Antibody Fv Variants Against an Anti-Sigma Factor Antagonist

The target is an anti-sigma factor antagonist from Bacillota.

Target sequence: MQMNMTSFLQDKRLTIALKGEIDHHSAKDTMRIIGNKIDIYLPMVCVLDFRDVTFMDSSGIAIVIHAIRRMRELRGVVRVENVPPQPMKVLKASGMERIVVIEERSMAHEV

Starting Fv, numbered sequentially along each chain: VH: QVQLQQSGPRLVRPSQTLSLTCAISGDSVTSSDISWNWIRQSPSRGLEWLGYTSYSRRWYNDYAVSVKSRITVNPDTSRNQFTLQLNSVTPEDTALYYCARAGDYWFFDYWGQGTLVTVSS VL: QSALTQPASVSGSPGQSITISCTGTSSDVGAFDLVSWYQQHPDKAPKVLLYYDDLRPSGVSSRFSGSKSGNTASLTISGLQAEDQADYHCSSPAEDDSMVFGGGTKLTVL

Structure prediction before any mutation:
């Protein structure tokens, strides 16, 4: 499975939708692309949208940290949204919820 | 407590294959979020990463460009170990070889004891 | 593959703070937040001190701290002690899927 990204900017809110598998094979490219998008758009809020993430290992922690540090330079914030159960388990085990807003994926869209 | 125990020959002749083994205790070669690496150290080049194997729903391998044509790193799940094979060695391959576990794939948190390998005729 | 640049040696007196630099490129140190630092005493394997640029594993003294600006990472050792005398190495993944180490820094405690 390849990792795909799409992005949307509205009113200084950059949303980056991650799709597919996040693993150590794909994580470095993902971090580079996220950093480049933040540098281009200079947002005040960066949302990492996990709705379509099908698998995540601990390399996803590096992705979130990278976004946080790039947004810190802009004095902005990161949100991690629509997190499925499996990626949520990884994020919680790392303690990421102490340093970034993390929201679970809503079940309303599965019907 | 994780321990990595290395074994293998200390003298290898030019053009031959260097083979080393790293036995794992306190962890599994199939553990998630872990990569199993070979790194060598010499006075002229310092620490040099060679390659890894990891299991994350399937097996992954990658190798340093400098050795990619000559190297293989293989897991052995039945013996809970992994091996280095480096083909066609030259005296430039003389080094202290380490196996290492990398937590979260990138951070070498456990190392073997090291094996000094000399390549000479 | 290119090595990260570290000073060959650094010295300090007990109780002082010292800083060791690790300079890479926008394709390694500057590309990610995955710099790690290792301490190596003579005839011993390296031991991880920091990862993710500045996080300490359990059991590593808070006297060790990390920072990064642009393509340069730094290790700072405060309250220098005799047992800190060792070699120090930095590392980072690179965009070409390699792991790159610095050349190493010998710390002498005078």
């Amino acid at each position: 499975m390849q990792m795909n990204m799409t992005s949307f900017l509205q009113d200084k809110r950059l949303t980056i939708a991650l799709k597919g598998e996040i693993d150590h094979h794909s994580a470095k490219d993902t971090m580079r692309i996220i950093g480049n998008k933040i540098d281009i758009y200079l947002p005040m809020v960066c949302v990492l949208d996990f709705r379509d993430v099908t698998f995540m290992d601990s390399s996803g922690i590096a992705i979130v940290i990278h976004a946080i540090r790039r947004m810190r330079e802009l004095r902005g914030v990161v949100r991690v949204e629509n997190v499925p159960p499996q990626p949520m388990k990884v994020l919680k085990a790392s303690g990421m919820e102490r340093i970034v807003v993390i929201e679970e994926r809503s079940m309303a869209h599965e019907v | 407590q994780v321990q990595l125990q290395q074994s293998g020959p200390r003298l290898v002749r030019p053009s031959q294959t260097l083979s080393l083994t790293c036995a794992i205790s306190g962890d599994s070669v199939t553990s998630s979020d872990i990569s199993w690496n070979w790194i060598r150290q010499s006075p002229s080049r310092g620490l040099e990463w060679l390659g890894y194997t990891s299991y994350s729903r399937r097996w992954y391998n990658d190798y340093a460009v400098s050795v990619k044509s000559r190297i293989t790193v293989n897991p052995d799940t039945s013996r809970n170990q992994f091996t280095l094979q480096l083909n066609s060695v030259t005296p430039e391959d003389t080094a202290l070889y380490y196996c290492a576990r990398a937590g979260d794939y990138w951070f070498f948190d456990y190392w073997g004891q090291g094996t000094l390998v000399t390549v000479s005729s | 593959q290119s090595a990260l640049t570290q000073p060959a040696s650094v010295s300090g007196s007990p109780g002082q703070s010292i800083t060791i630099s690790c300079t890479g490129t926008s394709s390694d140190v500057g590309a990610f937040d995955l710099v790690s630092w290792y301490q190596q005493h003579p005839d011993k394997a390296p031991k991880v001190l920091l990862y993710y640029d500045d996080l300490r594993p359990s059991g590593v003294s808070s006297r060790f701290s990390g920072s990064k600006s642009g393509n340069t990472a730094s290790l700072t050792i405060s309250g220098l002690q005799a047992e800190d005398q060792a070699d120090y190495h930095c590392s980072s993944p690179a965009e070409d899927d390699s792991m790159v180490f610095g050349g190493g820094t010998k710390l002498t405690v005078l």

All structures here, and all gains, losses and neutral effects, are computed rather than measured.

The first trial makes light L55I in CDR-L2 of the starting design, our initial baseline. The leucine has no lasting contact with the target. The mutation seems favorable to predicted binding and joins the baseline. The isoleucine only grazes target R69, while heavy Y105 gains packing against target S59. A subtle adjustment of the fit may be responsible.

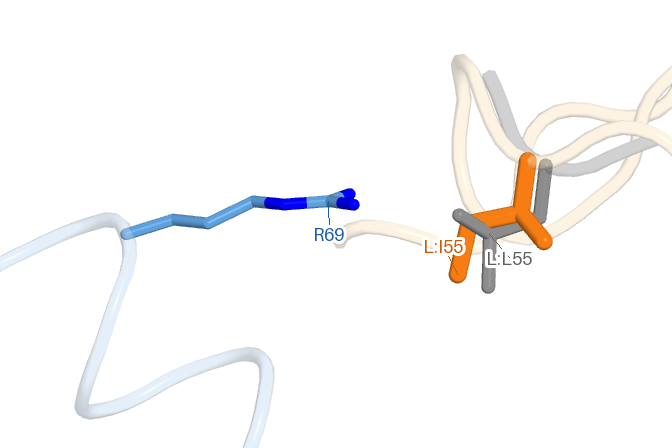
Light L55I near target R69, with the old side chain gray, the new one orange and the target blue. These views use one predicted model apiece and draw its polar contacts as dashes; the text goes by what most predictions agree on, which may be fewer bonds.

The second trial is heavy D104S in CDR-H3, where the aspartate hydrogen-bonds to target S58 and packs against it. The mutation makes predicted binding far weaker and is dropped. No reliable bound structure emerges. Serine can form hydrogen bonds too, but it may lack the reach or charge this site needs.

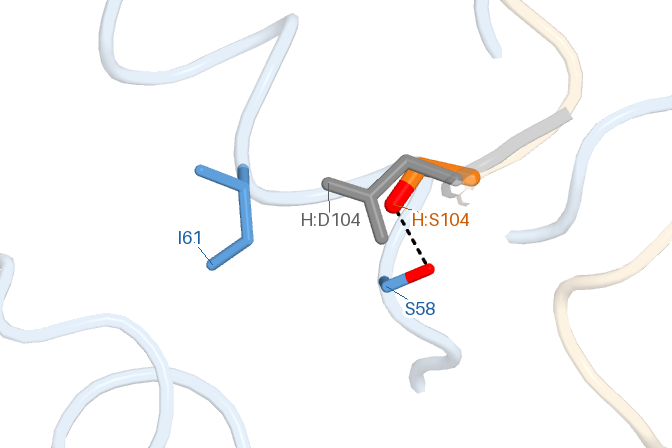
Heavy D104S with target S58 and I61.

The third trial is heavy W106Y, also in CDR-H3. The tryptophan rests against target H24, A27, K28, S59 and A62. The prediction flags this as possibly neutral for affinity, and the baseline keeps tryptophan. Tyrosine retains only the packing on target S59 and A62, which suggests that a smaller aromatic ring can cover the essential part of this patch.

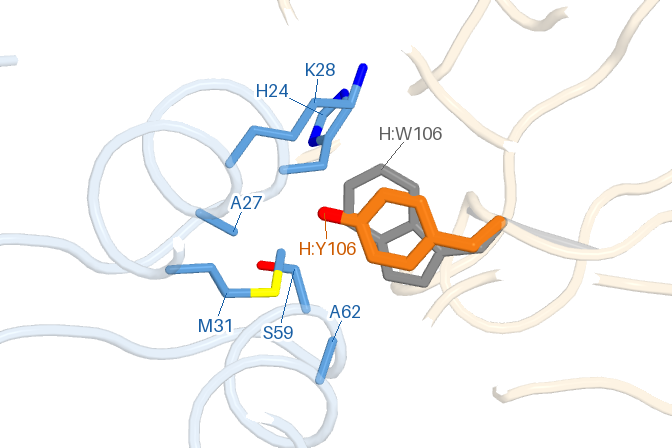
Heavy W106Y with target H24, A27, K28, M31, S59 and A62.

The fourth trial is light V29I, at a CDR-L1 position with no persistent target contact. Introducing it is expected to raise binding, and it is carried forward. The isoleucine also stays off the target, but other contacts change. Heavy W106 hydrogen-bonds to the backbone of target S59, the light G30 backbone bonds to target R70, and light L34 meets target M31. Light D97 loses its salt bridge to target K28. The extra methyl group probably acts indirectly, by adjusting how the loop sits.

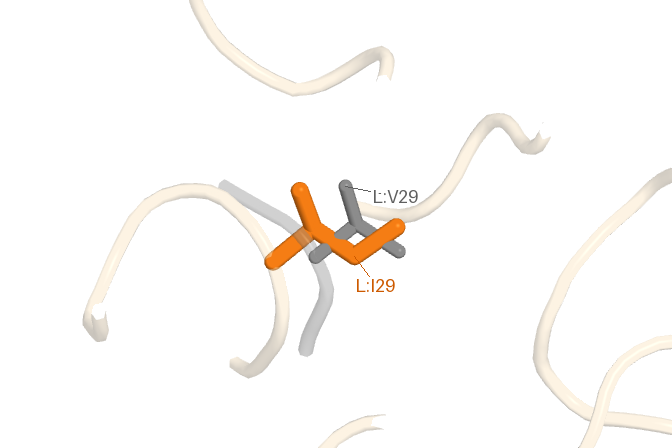
Light V29I, with no target residue near enough to draw.

The fifth trial pairs heavy D33G in CDR-H1 with light F32Y in CDR-L1. The aspartate packs against target S58 and hydrogen-bonds to its side chain and backbone, while lying near the negative charge of target D57. The phenylalanine lies against target K28 and M31. As modeled, the pair appears to enhance binding, and both mutations enter the baseline.

The glycine bonds to target S58 through its backbone, and the tyrosine keeps the same packing partners. Heavy S56 and Y60 gain hydrogen bonds to target D57 and D23, respectively, though some contacts lapse, including light G30 with target R70. Relief of repulsion between the two aspartates is a plausible explanation, but neither mutation is tested alone.

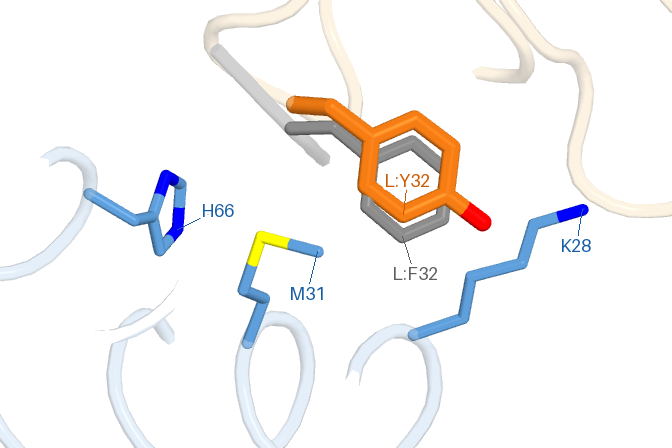
Light F32Y with target K28, M31 and H66.

The sixth trial, heavy D104Y, returns to the aspartate that bonds to target S58. It appears highly detrimental to predicted binding, and the baseline stands. The complex cannot be modeled with confidence. Since both a small and a large hydroxyl-bearing side chain fare badly, the site probably depends on the shape or charge of aspartate.

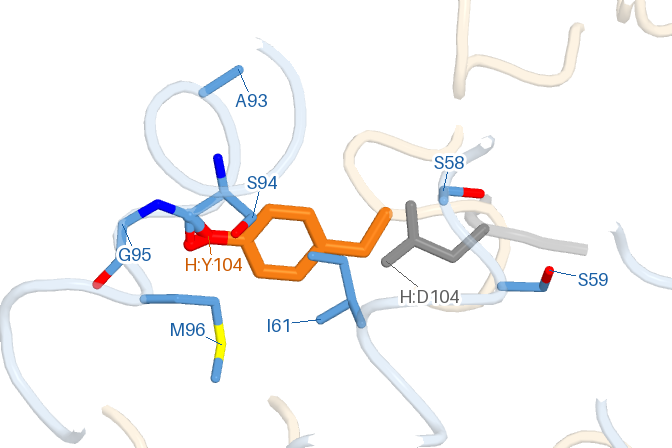
Heavy D104Y with target S58, S59, I61 and A93 through M96.

The seventh trial combines heavy R57W in CDR-H2 with light Y32I. The arginine forms a salt bridge with target E21 and leans on target F55, and the tyrosine covers target K28 and M31. Placed in the baseline, the pair seems strongly unfavorable to computed binding, so neither is kept. There is no dependable structure to inspect. Losing the salt bridge, losing the light chain's ring, or both could account for the result.

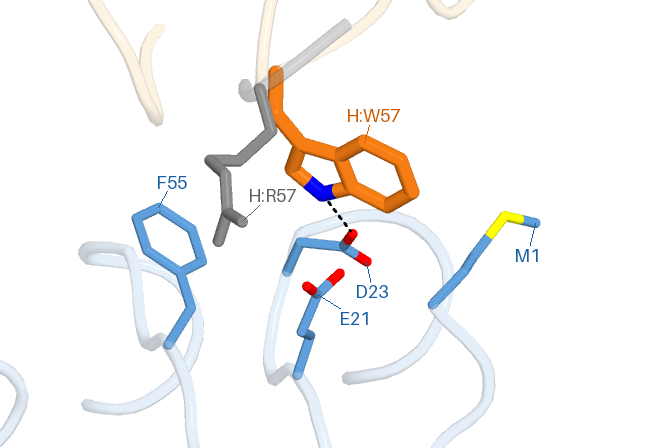
Heavy R57W with target M1, E21, D23 and F55.

The eighth trial is light D33S in CDR-L1. The aspartate hydrogen-bonds to target H66 and touches target R69. The mutation makes predicted binding essentially no different and is not adopted. Serine bonds to target H66 through both side chain and backbone and packs against it, while light L34 settles on target M31. A negative charge seems dispensable here.

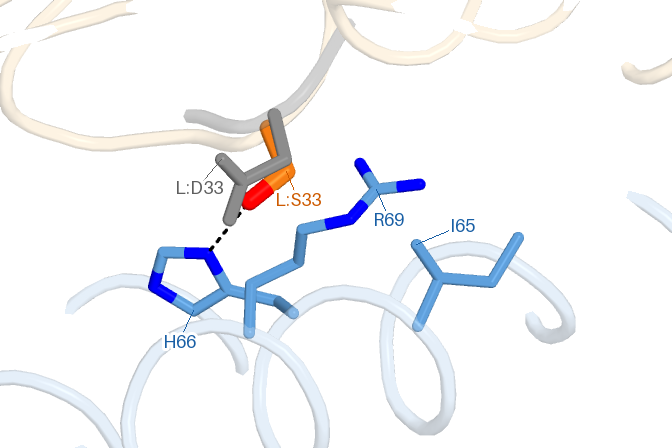
Light D33S with target I65, H66 and R69.

The ninth trial is heavy Y105L in CDR-H3, where the tyrosine sits against target H24. The prediction flags a possible large loss of affinity, and tyrosine stays. Leucine still reaches target H24 and adds target S59. Some contacts appear elsewhere, but heavy W106 loses its bond to the target S59 backbone and light Y52 leaves target I61. The flat ring may suit the histidine and brace the loop better than a branched side chain does, although the contacts alone do not explain so large a drop.

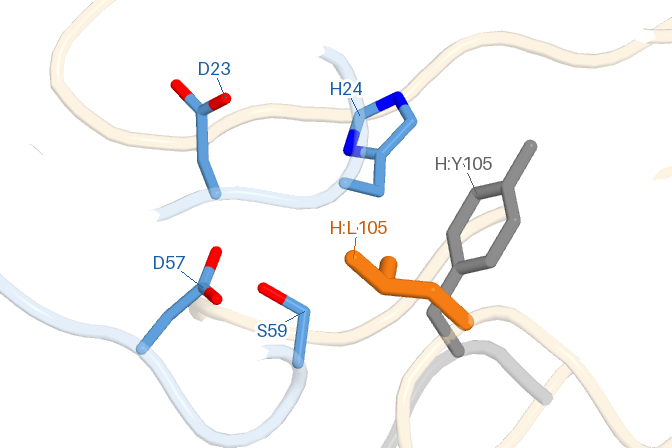
Heavy Y105L with target D23, H24, D57 and S59.

The tenth trial is light L34W in CDR-L1. The leucine just brushes target M31 and A62. Introducing tryptophan is expected to lower binding sharply, so the baseline is unchanged. The variant yields no trustworthy binding arrangement. The likely cause is crowding, since a residue that makes little contact does not necessarily have room to grow.

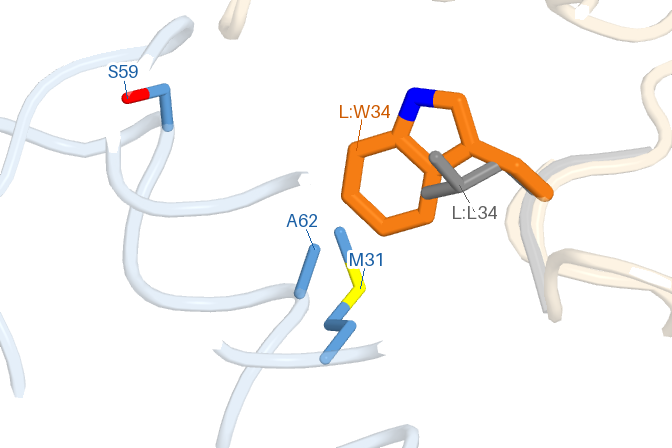
Light L34W, laid onto the baseline's pose, with target M31, S59 and A62.

The eleventh trial makes heavy D104A and heavy W106Y together. The aspartate bonds to target S58, while the tryptophan contacts target H24, K28, S59 and A62 and bonds to the S59 backbone. In the model, the pair appears to impair binding severely, and it is set aside.

The Fv shifts on the target. Alanine holds target S58 through packing and a backbone hydrogen bond, and tyrosine touches only target S59. Heavy Y52, S56 and Y60 lose their hydrogen bonds to target H24, D57 and D23. Because heavy W106Y alone is about neutral on an earlier baseline, and the other replacements of heavy D104 are costly, suspicion falls on the alanine. A joint effect remains possible.

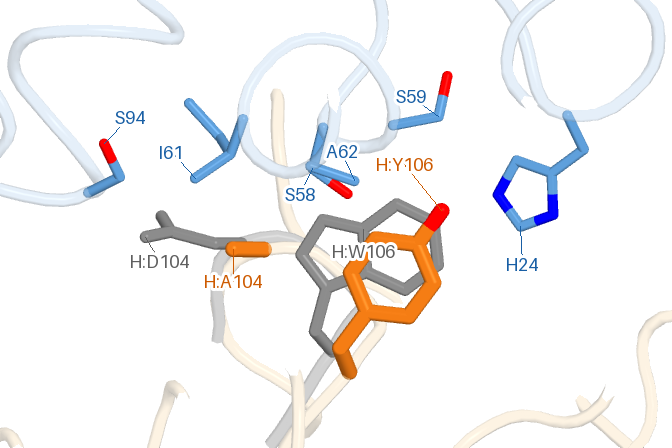
Heavy D104A and W106Y, with the old binder laid onto the new pose, beside target H24, S58, S59, I61, A62 and S94.

The twelfth trial is light E95D in CDR-L3, where the glutamate makes only glancing contact with target K28 and R32. It appears inconsequential for predicted binding and is not retained. The shorter aspartate does form a salt bridge with target R32. Such a pair may earn little if water already solvates both charges well.

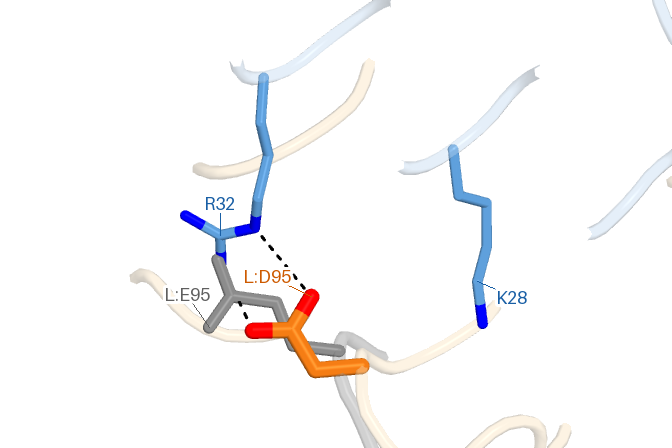
Light E95D with target K28 and R32.

The thirteenth trial couples heavy Y60S in CDR-H2 with light D33V. The tyrosine bonds to target D23 and lies against target H24 and H25, and the aspartate engages target H66 and R69. Placed in the baseline, the pair seems to matter little for computed binding, and neither is carried forward.

Serine scarcely reaches target H24, whereas valine packs against target I65, H66 and R69. Among other changes, light D97 gains a hydrogen bond to target H25 and light D53 loses its salt bridge to target R69. Both mutations may be tolerated, or a gain from one may mask a loss from the other.

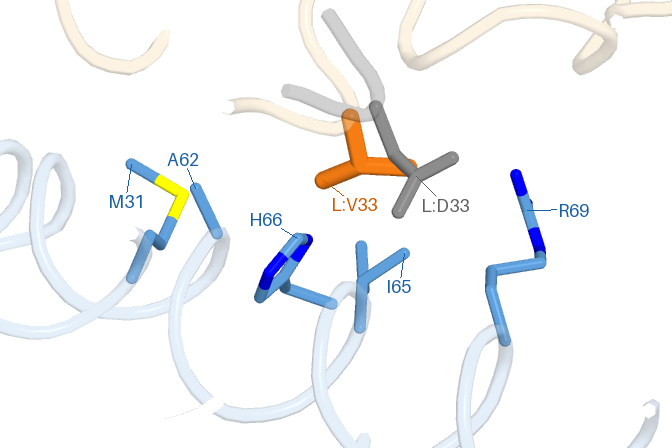
Light D33V with target M31, A62, I65, H66 and R69.

The fourteenth trial is light Y32N, replacing the ring that lies against target K28 and M31. It makes predicted binding weaker, and the baseline keeps tyrosine. Asparagine finds no stable contact. Heavy Y60 loses its bond to target D23 and heavy W106 leaves target A62, although light D33 gains a salt bridge to target R69. A short polar side chain is probably a poor match for the long nonpolar portions of lysine and methionine.

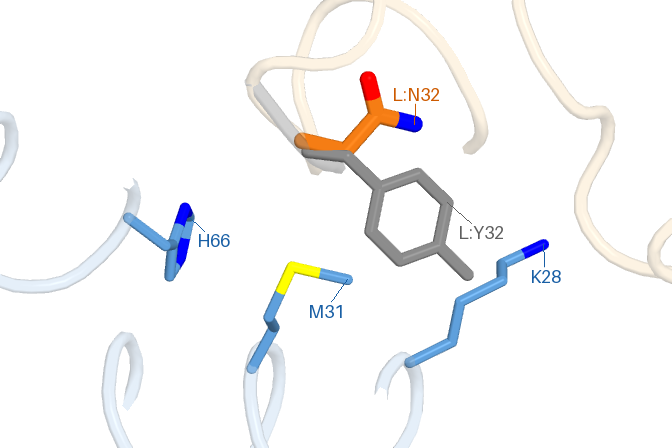
Light Y32N with target K28, M31 and H66.

The best design of the series carries heavy D33G with light V29I, F32Y and L55I, and it is predicted to bind far better than the start.

Final Fv: VH: QVQLQQSGPRLVRPSQTLSLTCAISGDSVTSSGISWNWIRQSPSRGLEWLGYTSYSRRWYNDYAVSVKSRITVNPDTSRNQFTLQLNSVTPEDTALYYCARAGDYWFFDYWGQGTLVTVSS VL: QSALTQPASVSGSPGQSITISCTGTSSDIGAYDLVSWYQQHPDKAPKVLLYYDDIRPSGVSSRFSGSKSGNTASLTISGLQAEDQADYHCSSPAEDDSMVFGGGTKLTVL

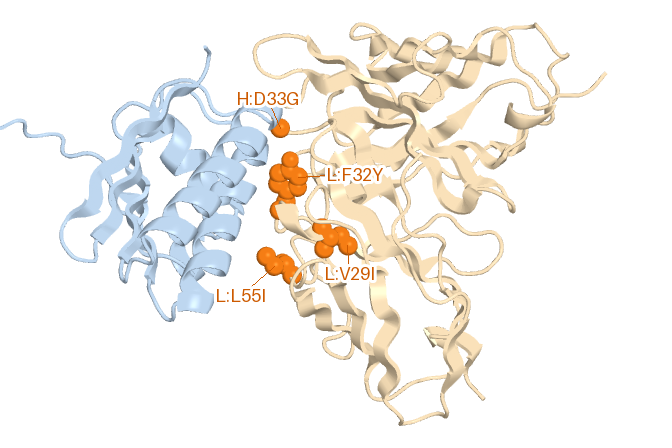
The whole final complex, with the target pale blue, the binder pale orange and the side chains that differ from the start as orange spheres.

Against this target, the predictions favor a CDR-H3 seated on target H24, S58, S59 and A62. That means aspartate at heavy 104, tyrosine rather than leucine at heavy 105, and an aromatic ring at heavy 106, where tryptophan and tyrosine both serve. They also favor an aromatic residue at light 32 over target K28 and M31, and isoleucines at light 29 and 55, which probably help indirectly.

Around this core, the modeled charges are complementary. Heavy R57 and R58 face the acidic patch of target E21 and D23, and light D53 and D54 face target R69, though none of these is tested alone. The favored design also has glycine rather than an acid at heavy 33, near target D57. Light 33 and 95 tolerate the changes tried. The predictions argue against replacing heavy D104, removing the rings at heavy 105 or light 32, and putting a bulky side chain at light 34.